# Questions for a binder of PsbP C-terminal domain-containing protein

The target is PsbP C-terminal domain-containing protein from Desulfomonile tiedjei.

Target sequence: MTRATFLIIILSIVLSGTASGQDGFSKYADPAGRFTFDYPTSMTLKTAGENEIKIFHPGATLRISVFIQERQKKGPVTAETIADLFRKLKQEMKNSSVLEEGKIKGLDGTQGYTIFLYKDHRGLQLVQLVQYYIAEERVLQMVISDRTEGFKNLEKVIRKIHNSLKILKPSLK

Starting minibinder: DDDDFEVEFDEGAEVTPENLLYMINFLRGFIGVVEFTLEQAPDQKERLERFIDRLKANVAKYQAELDRLRAAQQ

This is the structural model for those sequences.
């Protein structure tokens, strides 16, 4: 007998980010001090569980998800594990192509990103940026995606969000 | 199915409740990435759902191991 208890735990919306006066962008600051990034001010931020943040606008197709976990030294997941999983995801998305791969300037640790482009059967373009970061104390995955024919303008926004990510070290005393 | 795969637990990591929970939560986060991708690419629905099912099988494997360890500690 399978007991599938689907507890959709909608945790309290915690708006922990403080807006810091940049044109059109707000800064999210993780309450536990683990990371920060910038996102468009018009978007809504919502926590989804302990370690997931979603950012969206009801009238738009741009979506951002951030997953973060604390990590102990010698944890069970390696950078190779993460890279293999994203490679498998790319293989499952027929007709996708890699637009760009690289590393974020200024981040230490094992990290990388891939931007890929996918056209659905209607010819509509999807741009998805997947970013991961693995350090001794943290694992972070960030997905930024949009479904738009105006990719050029959205690419600029996506890159601003992506380049704004900072991973913060734990406070030591 | 010949497409089954295993998300490997790093050999250098101890098999502890903490590490099993970490792997489970990591895989659930990655399943979230795949589900997010599926919403954007519904014409890939069947392929992405099968991929999700394989990931969920890995979660179930590690959950069962975690349950065994917890039972042994009682």
């Amino acid at each position: 007998m399978t007991r599938a208890t689907f507890l959709i735990i909608i945790l309290s919306i915690v708006l922990s980010g403080t807006a810091s006066g940049q044109d059109g962008f707000s800064k999210y600051a993780d309450p536990a001090g683990r990371f920060t990034f910038d996102y468009p001010t018009s978007m809504t931020l919502k926590t989804a569980g302990e370690n997931e943040i979603k950012i969206f606008h009801p009238g738009a197709t741009l979506r951002i998800s951030v997953f973060i976990q604390e990590r102990q030294k010698k944890g069970p997941v390696t950078a190779e594990t993460i890279a293999d999983l994203f490679r498998k995801l790319k293989q499952e998305m027929k007709n996708s192509s890699v637009l760009e791969e690289g590393k974020i300037k200024g981040l230490d640790g094992t990290q990388g990103y891939t931007i890929f482009l996918y056209k659905d059967h209607r010819g509509l373009q999807l741009v998805q940026l997947v970013q991961y970061y693995i350090a001794e104390e943290r694992v972070l995955q960030m997905v930024i995606s949009d479904r738009t024919e105006g990719f050029k303008n959205l690419e600029k926004v996506i890159r601003k969000i992506h380049n704004s990510l900072k991973i913060l070290k734990p406070s030591l005393k | 199915d010949d497409d089954d795969f295993e998300v490997e637990f790093d050999e250098g990591a101890e098999v502890t409740p903490e590490n099993l929970l970490y792997m489970i939560n990591f895989l659930r986060g990655f399943i979230g990435v795949v589900e997010f991708t599926l919403e954007q690419a519904p014409d890939q629905k069947e392929r992405l759902e099968r991929f999700i099912d394989r990931l969920k099988a890995n979660v179930a494997k590690y959950q069962a191991e975690l349950d065994r360890l917890r039972a042994a500690q009682q």

Everything here is computed, not measured: the structures are predicted, and each verdict comes from how a structure prediction model scores the interface, with no assay behind it.

## M23R/F30L/Q40A/F51Y

Problem. On the binder's first helix, Met23 lies against target Pro76 and Val77, Phe30 against Leu85 and Phe86, and Gln40 against Leu126, with a backbone hydrogen bond to Arg147. On the second helix, Phe51 covers Lys88, Leu89 and Glu92. What happens when all four change at once?

Solution. Predicted binding is far weaker than the parent's, so the starting design remains the parent. The model cannot place this mutant reliably, which leaves no new contacts to read. Smaller or more polar side chains may fill the greasy patches less well, but the four mutations cannot be separated.

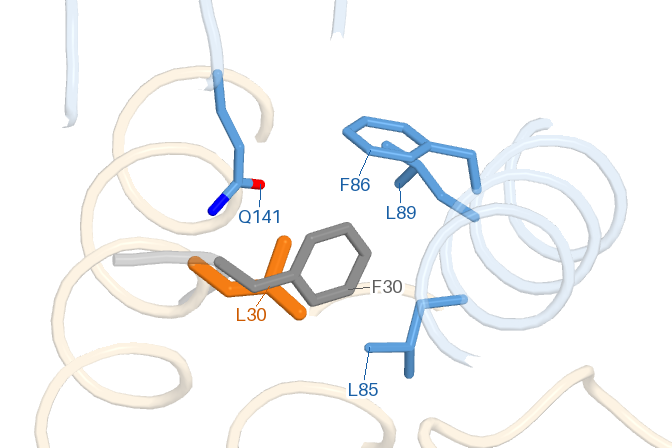
F30L near target residues Leu85, Phe86, Leu89 and Gln141, with the old side chain in gray, the new one in orange and the target in blue. In every panel, a dashed line is a polar contact in that particular model; some don't hold up in repeat predictions, and the text doesn't count them.

## F36P/A41P/D43Y/L48M

Problem. Phe36, late in helix one, rests on target Arg63, Val143 and Ser145. In the loop that follows, Ala41 meets Tyr118, while Asp43 hydrogen-bonds to Tyr118 and to the backbone of His121. Leu48, on helix two, only grazes Leu89, Glu92 and Met93. Can two prolines, a tyrosine and a methionine serve here?

Solution. This mutant is predicted to be severely damaging, and the parent stands. Again there is no trustworthy pose. Proline fits poorly inside a helix, so F36P is a plausible culprit, though nothing isolates it.

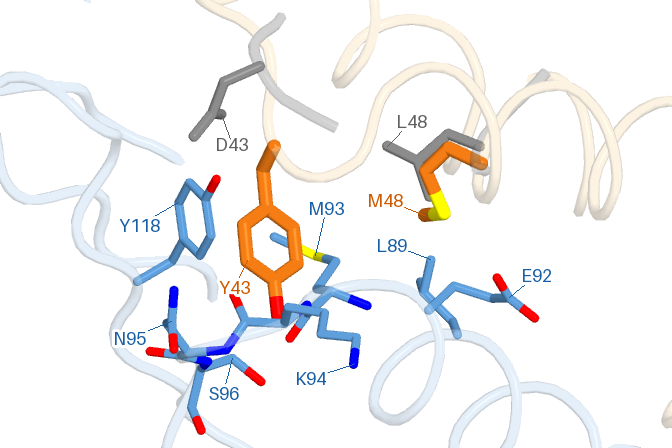
D43Y and L48M near target residues including Leu89, Glu92, Met93 and Tyr118.

## E39R

Problem. Glu39, near the end of helix one, comes only loosely near target Arg147. What does reversing its charge do?

Solution. The modelled interaction gets weaker, and the parent is kept. Arg39 now sits loosely near target Glu52, while neighbouring Gln40 loses Leu126 and its backbone hydrogen bond to Arg147. A likely reason is charge: a positive side chain is a poorer neighbour for Arg147 than a negative one.

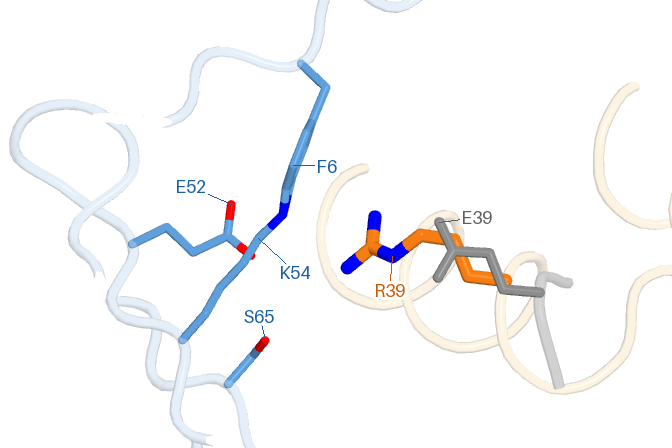
E39R near target residues Phe6, Glu52, Lys54 and Ser65.

## E8D

Problem. Glu8, in the loop before helix one, brushes target Pro76 and Thr81. Does shortening the side chain while keeping its charge matter?

Solution. Hardly: the mutation is predicted to be tolerated, with binding about level with the parent's, and it is not carried forward. Asp8 brushes the same two residues. Keeping the charge probably explains the small effect.

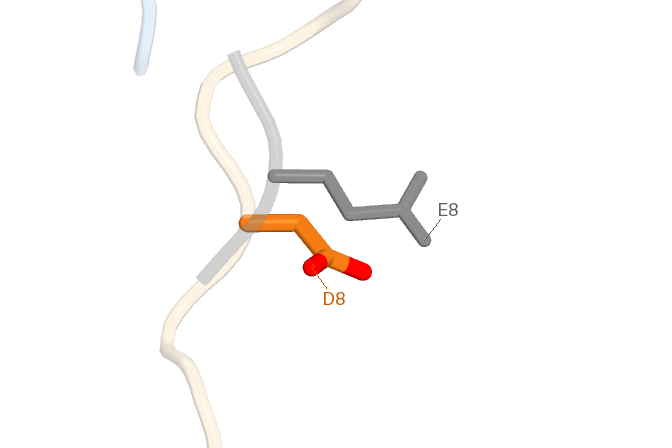
E8D, with no target residue close enough to be drawn.

## E8M/F9I/D10W/R47T

Problem. Three of these mutations fall in the loop before helix one. Glu8 brushes Pro76 and Thr81, Phe9 sits on Pro76, and Asp10 pairs backbone to backbone with Pro76 while also touching Thr78. The fourth is on helix two, where Arg47 forms a salt bridge with target Glu92. Do greasier loop residues make up for a lost charge?

Solution. They do not; the mutant is predicted to impair binding, and the parent is unchanged. Met8 and Trp10 find no steady partner on the target, Ile9 shifts to Thr81 and Leu85, and Thr47 keeps only packing against Glu92. Losing the Arg47 charge next to Glu92 could contribute, but the mutations came together.

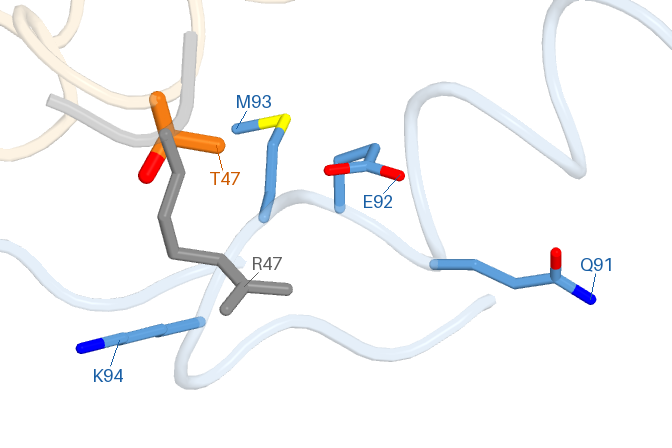
R47T near target residues Gln91, Glu92, Met93 and Lys94.

## E8D/A13V/M23K/V33F

Problem. E8D returns, now in company. Ala13, in the loop, touches target Gly75 and Pro76; Met23 covers Pro76 and Val77; Val33, in the middle of helix one, meets Phe67 and Val143. What does the combination do?

Solution. Here comes a predicted gain, and this mutant becomes the new parent with all four mutations. Asp8 now makes a backbone hydrogen bond to Thr81 and touches Asp84. Val13 keeps its neighbours, Lys23 keeps only Pro76, and Phe33 reaches Phe86, Leu89 and Val143. The larger aromatic at 33 may cover more of this greasy surface. E8D alone changes little, yet credit among the others stays open.

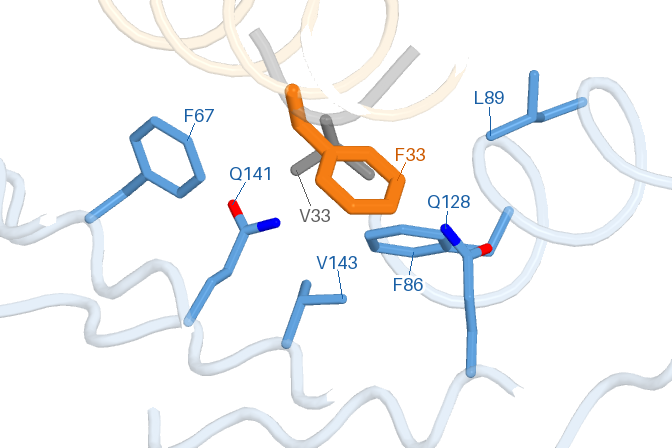
V33F near target residues Phe67, Phe86, Leu89, Gln128, Gln141 and Val143.

## A41H

Problem. Ala41, in the loop between the helices, lies on target Tyr118. Would a larger, aromatic side chain hold on better?

Solution. It touches more, reaching Met93 and Lys119 as well as Tyr118, yet predicted binding is much weaker and the parent holds. Gln40 loses its backbone hydrogen bond to Arg147. Perhaps histidine is simply too bulky for this spot.

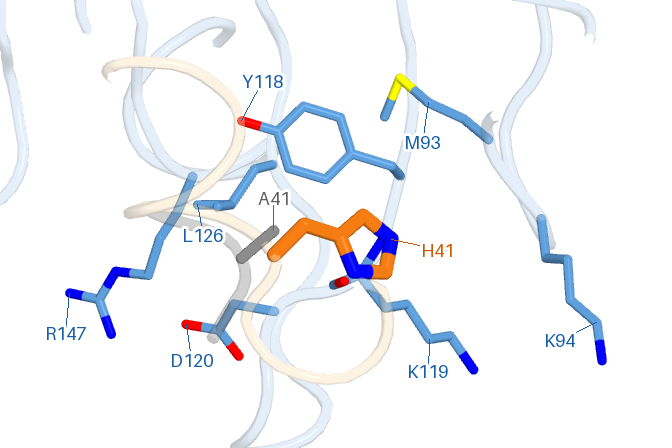
A41H near target residues including Met93, Tyr118, Lys119 and Arg147.

## L55V

Problem. Leu55, on helix two, merely grazes target Leu85. Could trimming it slightly matter?

Solution. Surprisingly, yes: a large predicted loss, with no dependable pose, and the parent is retained. So slight a contact does not explain the result. Valine is less at ease in a helix than leucine, so the harm may lie within the binder itself.

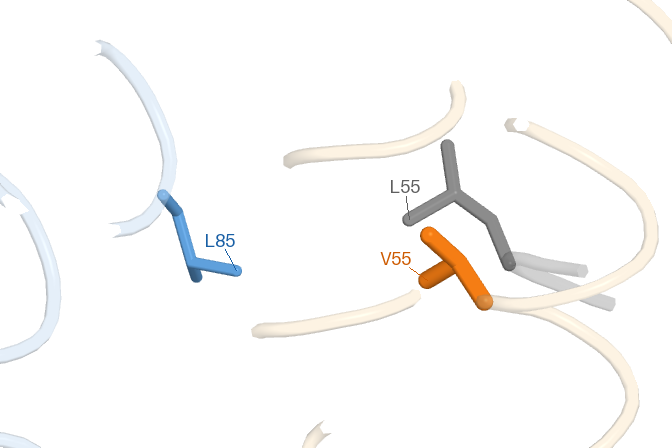
L55V near target residue Leu85.

## Y22E

Problem. Tyr22, on helix one, lies over target Arg71, Gly75, Pro76 and Val77. What if this aromatic gives way to a negative charge?

Solution. The mutation is predicted to be advantageous, and Y22E joins the parent. Glu22 forms a salt bridge with Arg71 and its side chain hydrogen-bonds to the backbone of Val77, while the residue's own backbone hydrogen-bonds to Gln69. It still touches Gly75, Pro76 and Val77. Opposite charges meeting at Arg71 are the likely reason.

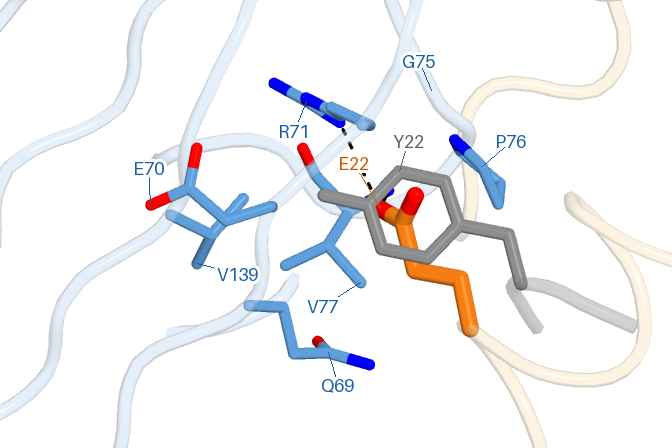
Y22E near target residues including Gln69, Arg71, Gly75, Pro76 and Val77.

## D8A

Problem. In the current parent, Asp8 makes a backbone hydrogen bond to target Thr81 and touches Asp84. Is its side chain needed?

Solution. Apparently so, since alanine is predicted to be strongly damaging and the parent stays. Ala8 has no steady target contact, Phe9 lets go of Val77 and Thr81, and Asp10 loses its backbone pairing with Pro76. Without the polar, charged side chain, the loop may settle differently.

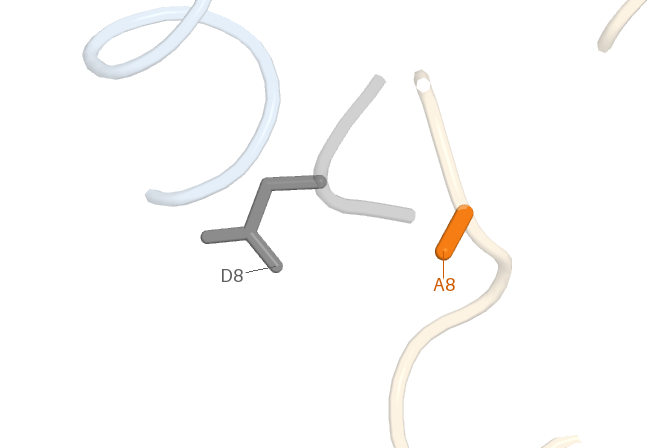
D8A, with the old binder laid onto the new pose and no target residue close enough to be drawn.

## D8P

Problem. At the same loop position, would a rigid proline do in place of Asp8, with its contacts to Thr81 and Asp84?

Solution. Predicted binding drops sharply, and the parent is not replaced. As with alanine, residue 8 loses its target contacts, Phe9 leaves Val77 and Thr81, and Asp10 gives up its backbone pairing with Pro76. Proline also lacks the acidic side chain, which fits the same tentative reading.

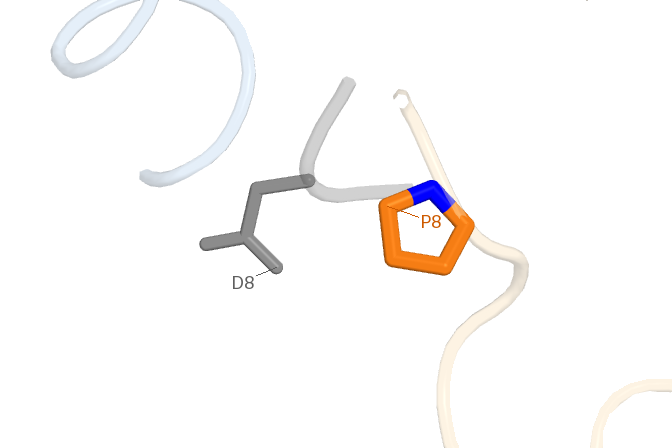
D8P, with the old binder laid onto the new pose and no target residue close enough to be drawn.

## N19W/F26H/Q40M/D43W

Problem. Along helix one, Asn19 touches target Pro76, Phe26 nestles among Val77, Thr81, Ile82 and Leu85, and Gln40 meets Leu126. In the next loop, Asp43 hydrogen-bonds to Tyr118. How does this set of swaps fare?

Solution. Badly: the modelled interaction gets much weaker, no pose can be trusted, and the parent remains. Histidine is more polar than phenylalanine and may suit the greasy pocket around residue 26 less well, but the other three mutations could be just as responsible.

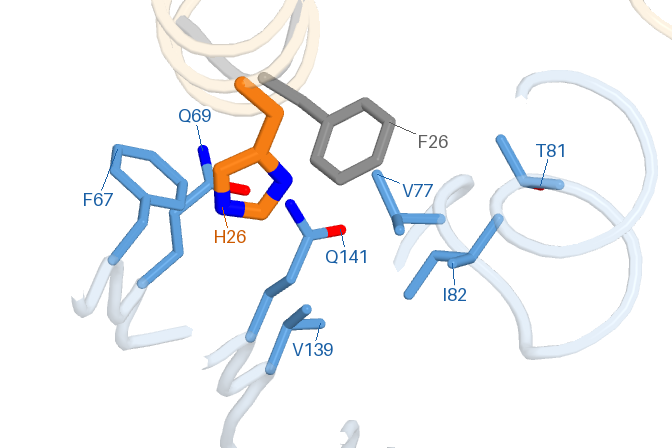
F26H near target residues including Phe67, Val77, Thr81, Ile82 and Gln141.

## D67E

Problem. Asp67, far along helix two, has no steady contact with the target. Does a slightly longer acid change anything?

Solution. Predicted binding is essentially unchanged, and the parent is kept. Glu67 touches nothing on the target either, and the charge is the same.

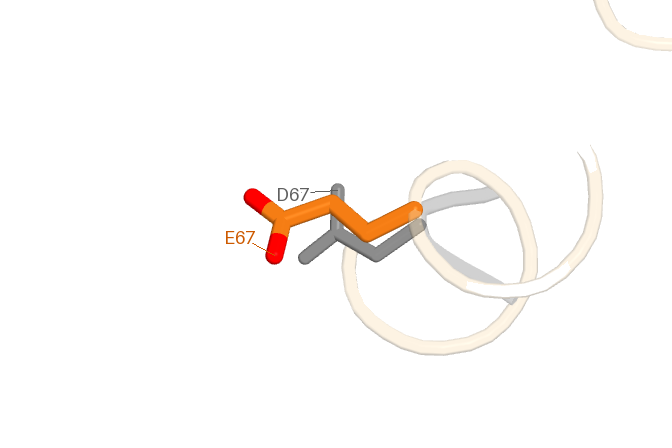
D67E, with no target residue close enough to be drawn.

## A41P/D43Q/L48N/F51Y

Problem. Ala41 rests on target Tyr118, Asp43 hydrogen-bonds to it, Leu48 covers Met93, and Phe51 spans Lys88, Leu89 and Glu92. Can this end of the interface take four mutations?

Solution. The model predicts a heavy loss and offers no reliable pose, so the parent persists. Polar asparagine is a weaker match for Met93 than leucine, which may be part of the trouble. The blame cannot be divided.

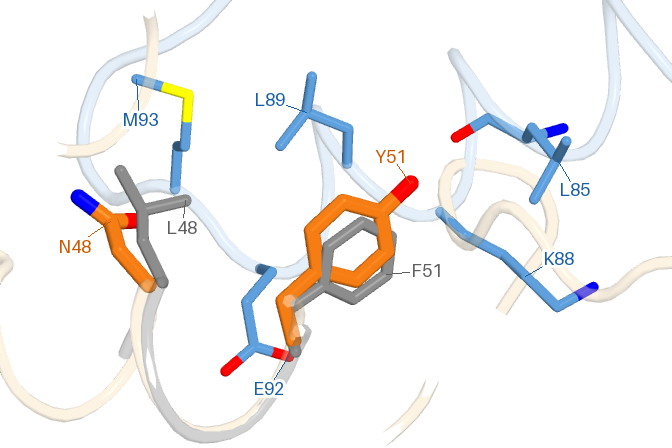
L48N and F51Y near target residues Leu85, Lys88, Leu89, Glu92 and Met93.

## V13I

Problem. Val13, in the loop, touches target Gly75 and Pro76. Is there profit in a little more grease?

Solution. Ile13 adds Lys74 to those two contacts, but predicted binding stays level, and the parent is unchanged. The two side chains are so alike that a small effect is unsurprising.

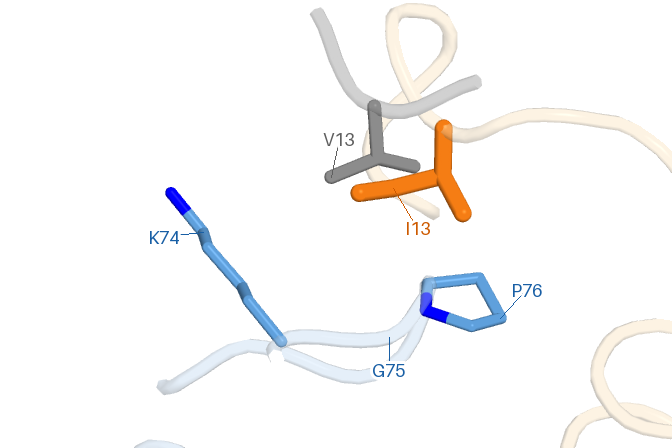
V13I near target residues Lys74, Gly75 and Pro76.

## F26Y

Problem. Phe26 sits among target Val77, Thr81, Ile82 and Leu85. What does adding a hydroxyl to the ring do?

Solution. It is predicted to be neutral, and Phe26 stays in the parent. Tyr26 gains hydrogen bonds to Gln141 and, through its backbone, to Gln69, while keeping most of its greasy contacts. Elsewhere, Asp8 loses Thr81 and Asp84, and Asp10 loses its backbone pairing with Pro76. Gains and losses may offset each other.

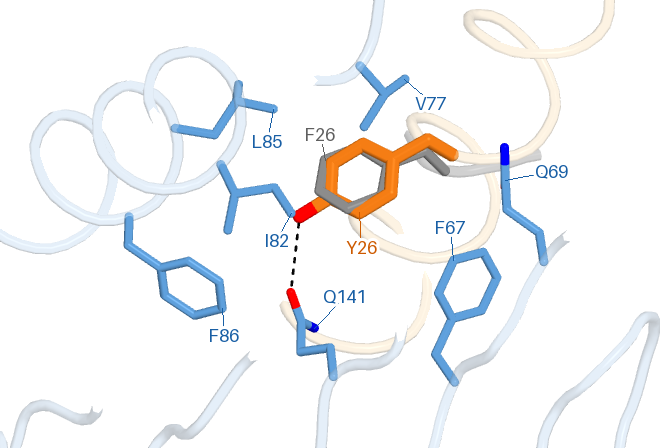
F26Y near target residues including Phe67, Gln69, Val77, Leu85 and Gln141.

## E22L

Problem. Glu22 holds target Arg71 in a salt bridge and hydrogen-bonds to the backbone of Val77. Could leucine rely on nearby Pro76 and Val77 instead?

Solution. Binding is predicted to suffer greatly, and the parent keeps Glu22. No confident placement shows where Leu22 goes, but it cannot carry the charge that pairs with Arg71, which is the probable reason.

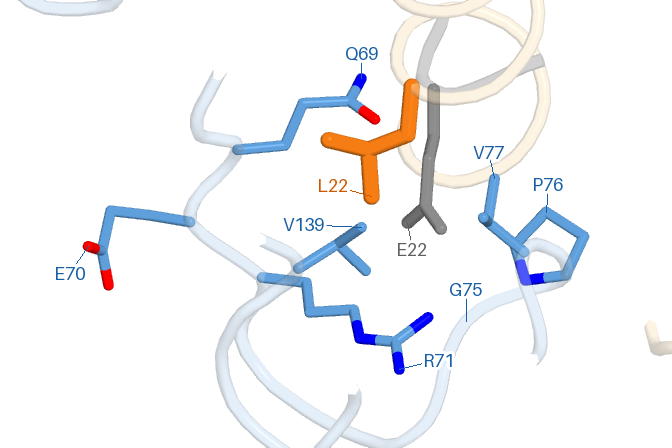
E22L near target residues including Gln69, Arg71, Gly75, Pro76 and Val77.

## The final design

The overall best is the last parent: the starting design with E8D/A13V/M23K/V33F and then Y22E. It is predicted to bind better than the start.

Final binder sequence: DDDDFEVDFDEGVEVTPENLLEKINFLRGFIGFVEFTLEQAPDQKERLERFIDRLKANVAKYQAELDRLRAAQQ

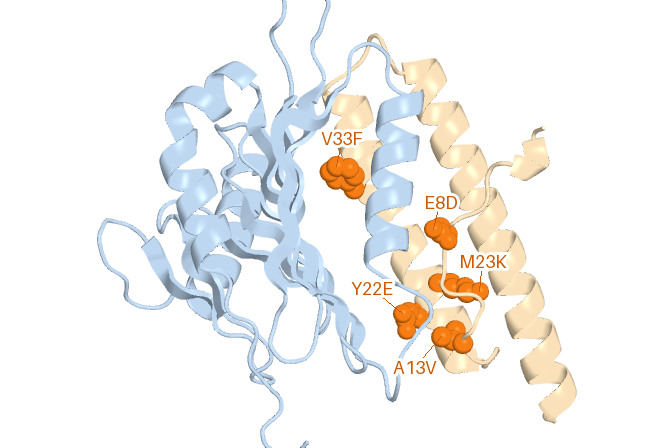
The whole final complex, with the target in pale blue, the binder in pale orange and the side chains that differ from the start as orange spheres.

## What this target wants from a binder

The clearest lesson is at position 22, beside target Arg71. The predictions favor an acid there: glutamate outdoes tyrosine, and leucine does great harm. Position 8 favors aspartate over alanine or proline in the improved design. Glutamate does about as well in the starting one. The loss of Asp8's contacts cannot be the whole story, because F26Y loses them too and is tolerated.

Helix one needs a greasy face toward Val77, Ile82, Leu85, Phe86, Leu89 and Val143. An aromatic suits position 26, where phenylalanine and tyrosine score alike. Phenylalanine at 33 belongs to a winning set, but was never tested alone. Phe30 and Phe51 look useful from their contacts, though their replacements were only tried in groups. Position 13 takes valine or isoleucine equally well.

Near Tyr118, the predictions favor small Ala41 over histidine; proline there appears only in failing groups. Asp43 offers Tyr118 a hydrogen bond, again without a test of its own. Glu39 is better left acidic near Arg147, and Arg47 suits Glu92 by charge, though only a group tests it.

Finally, contacts alone do not settle an outcome. A41H gains some and loses badly, while L55V fails at a residue that hardly meets the target. The predictions favor matching charge and size, and leaving the helices' own packing undisturbed.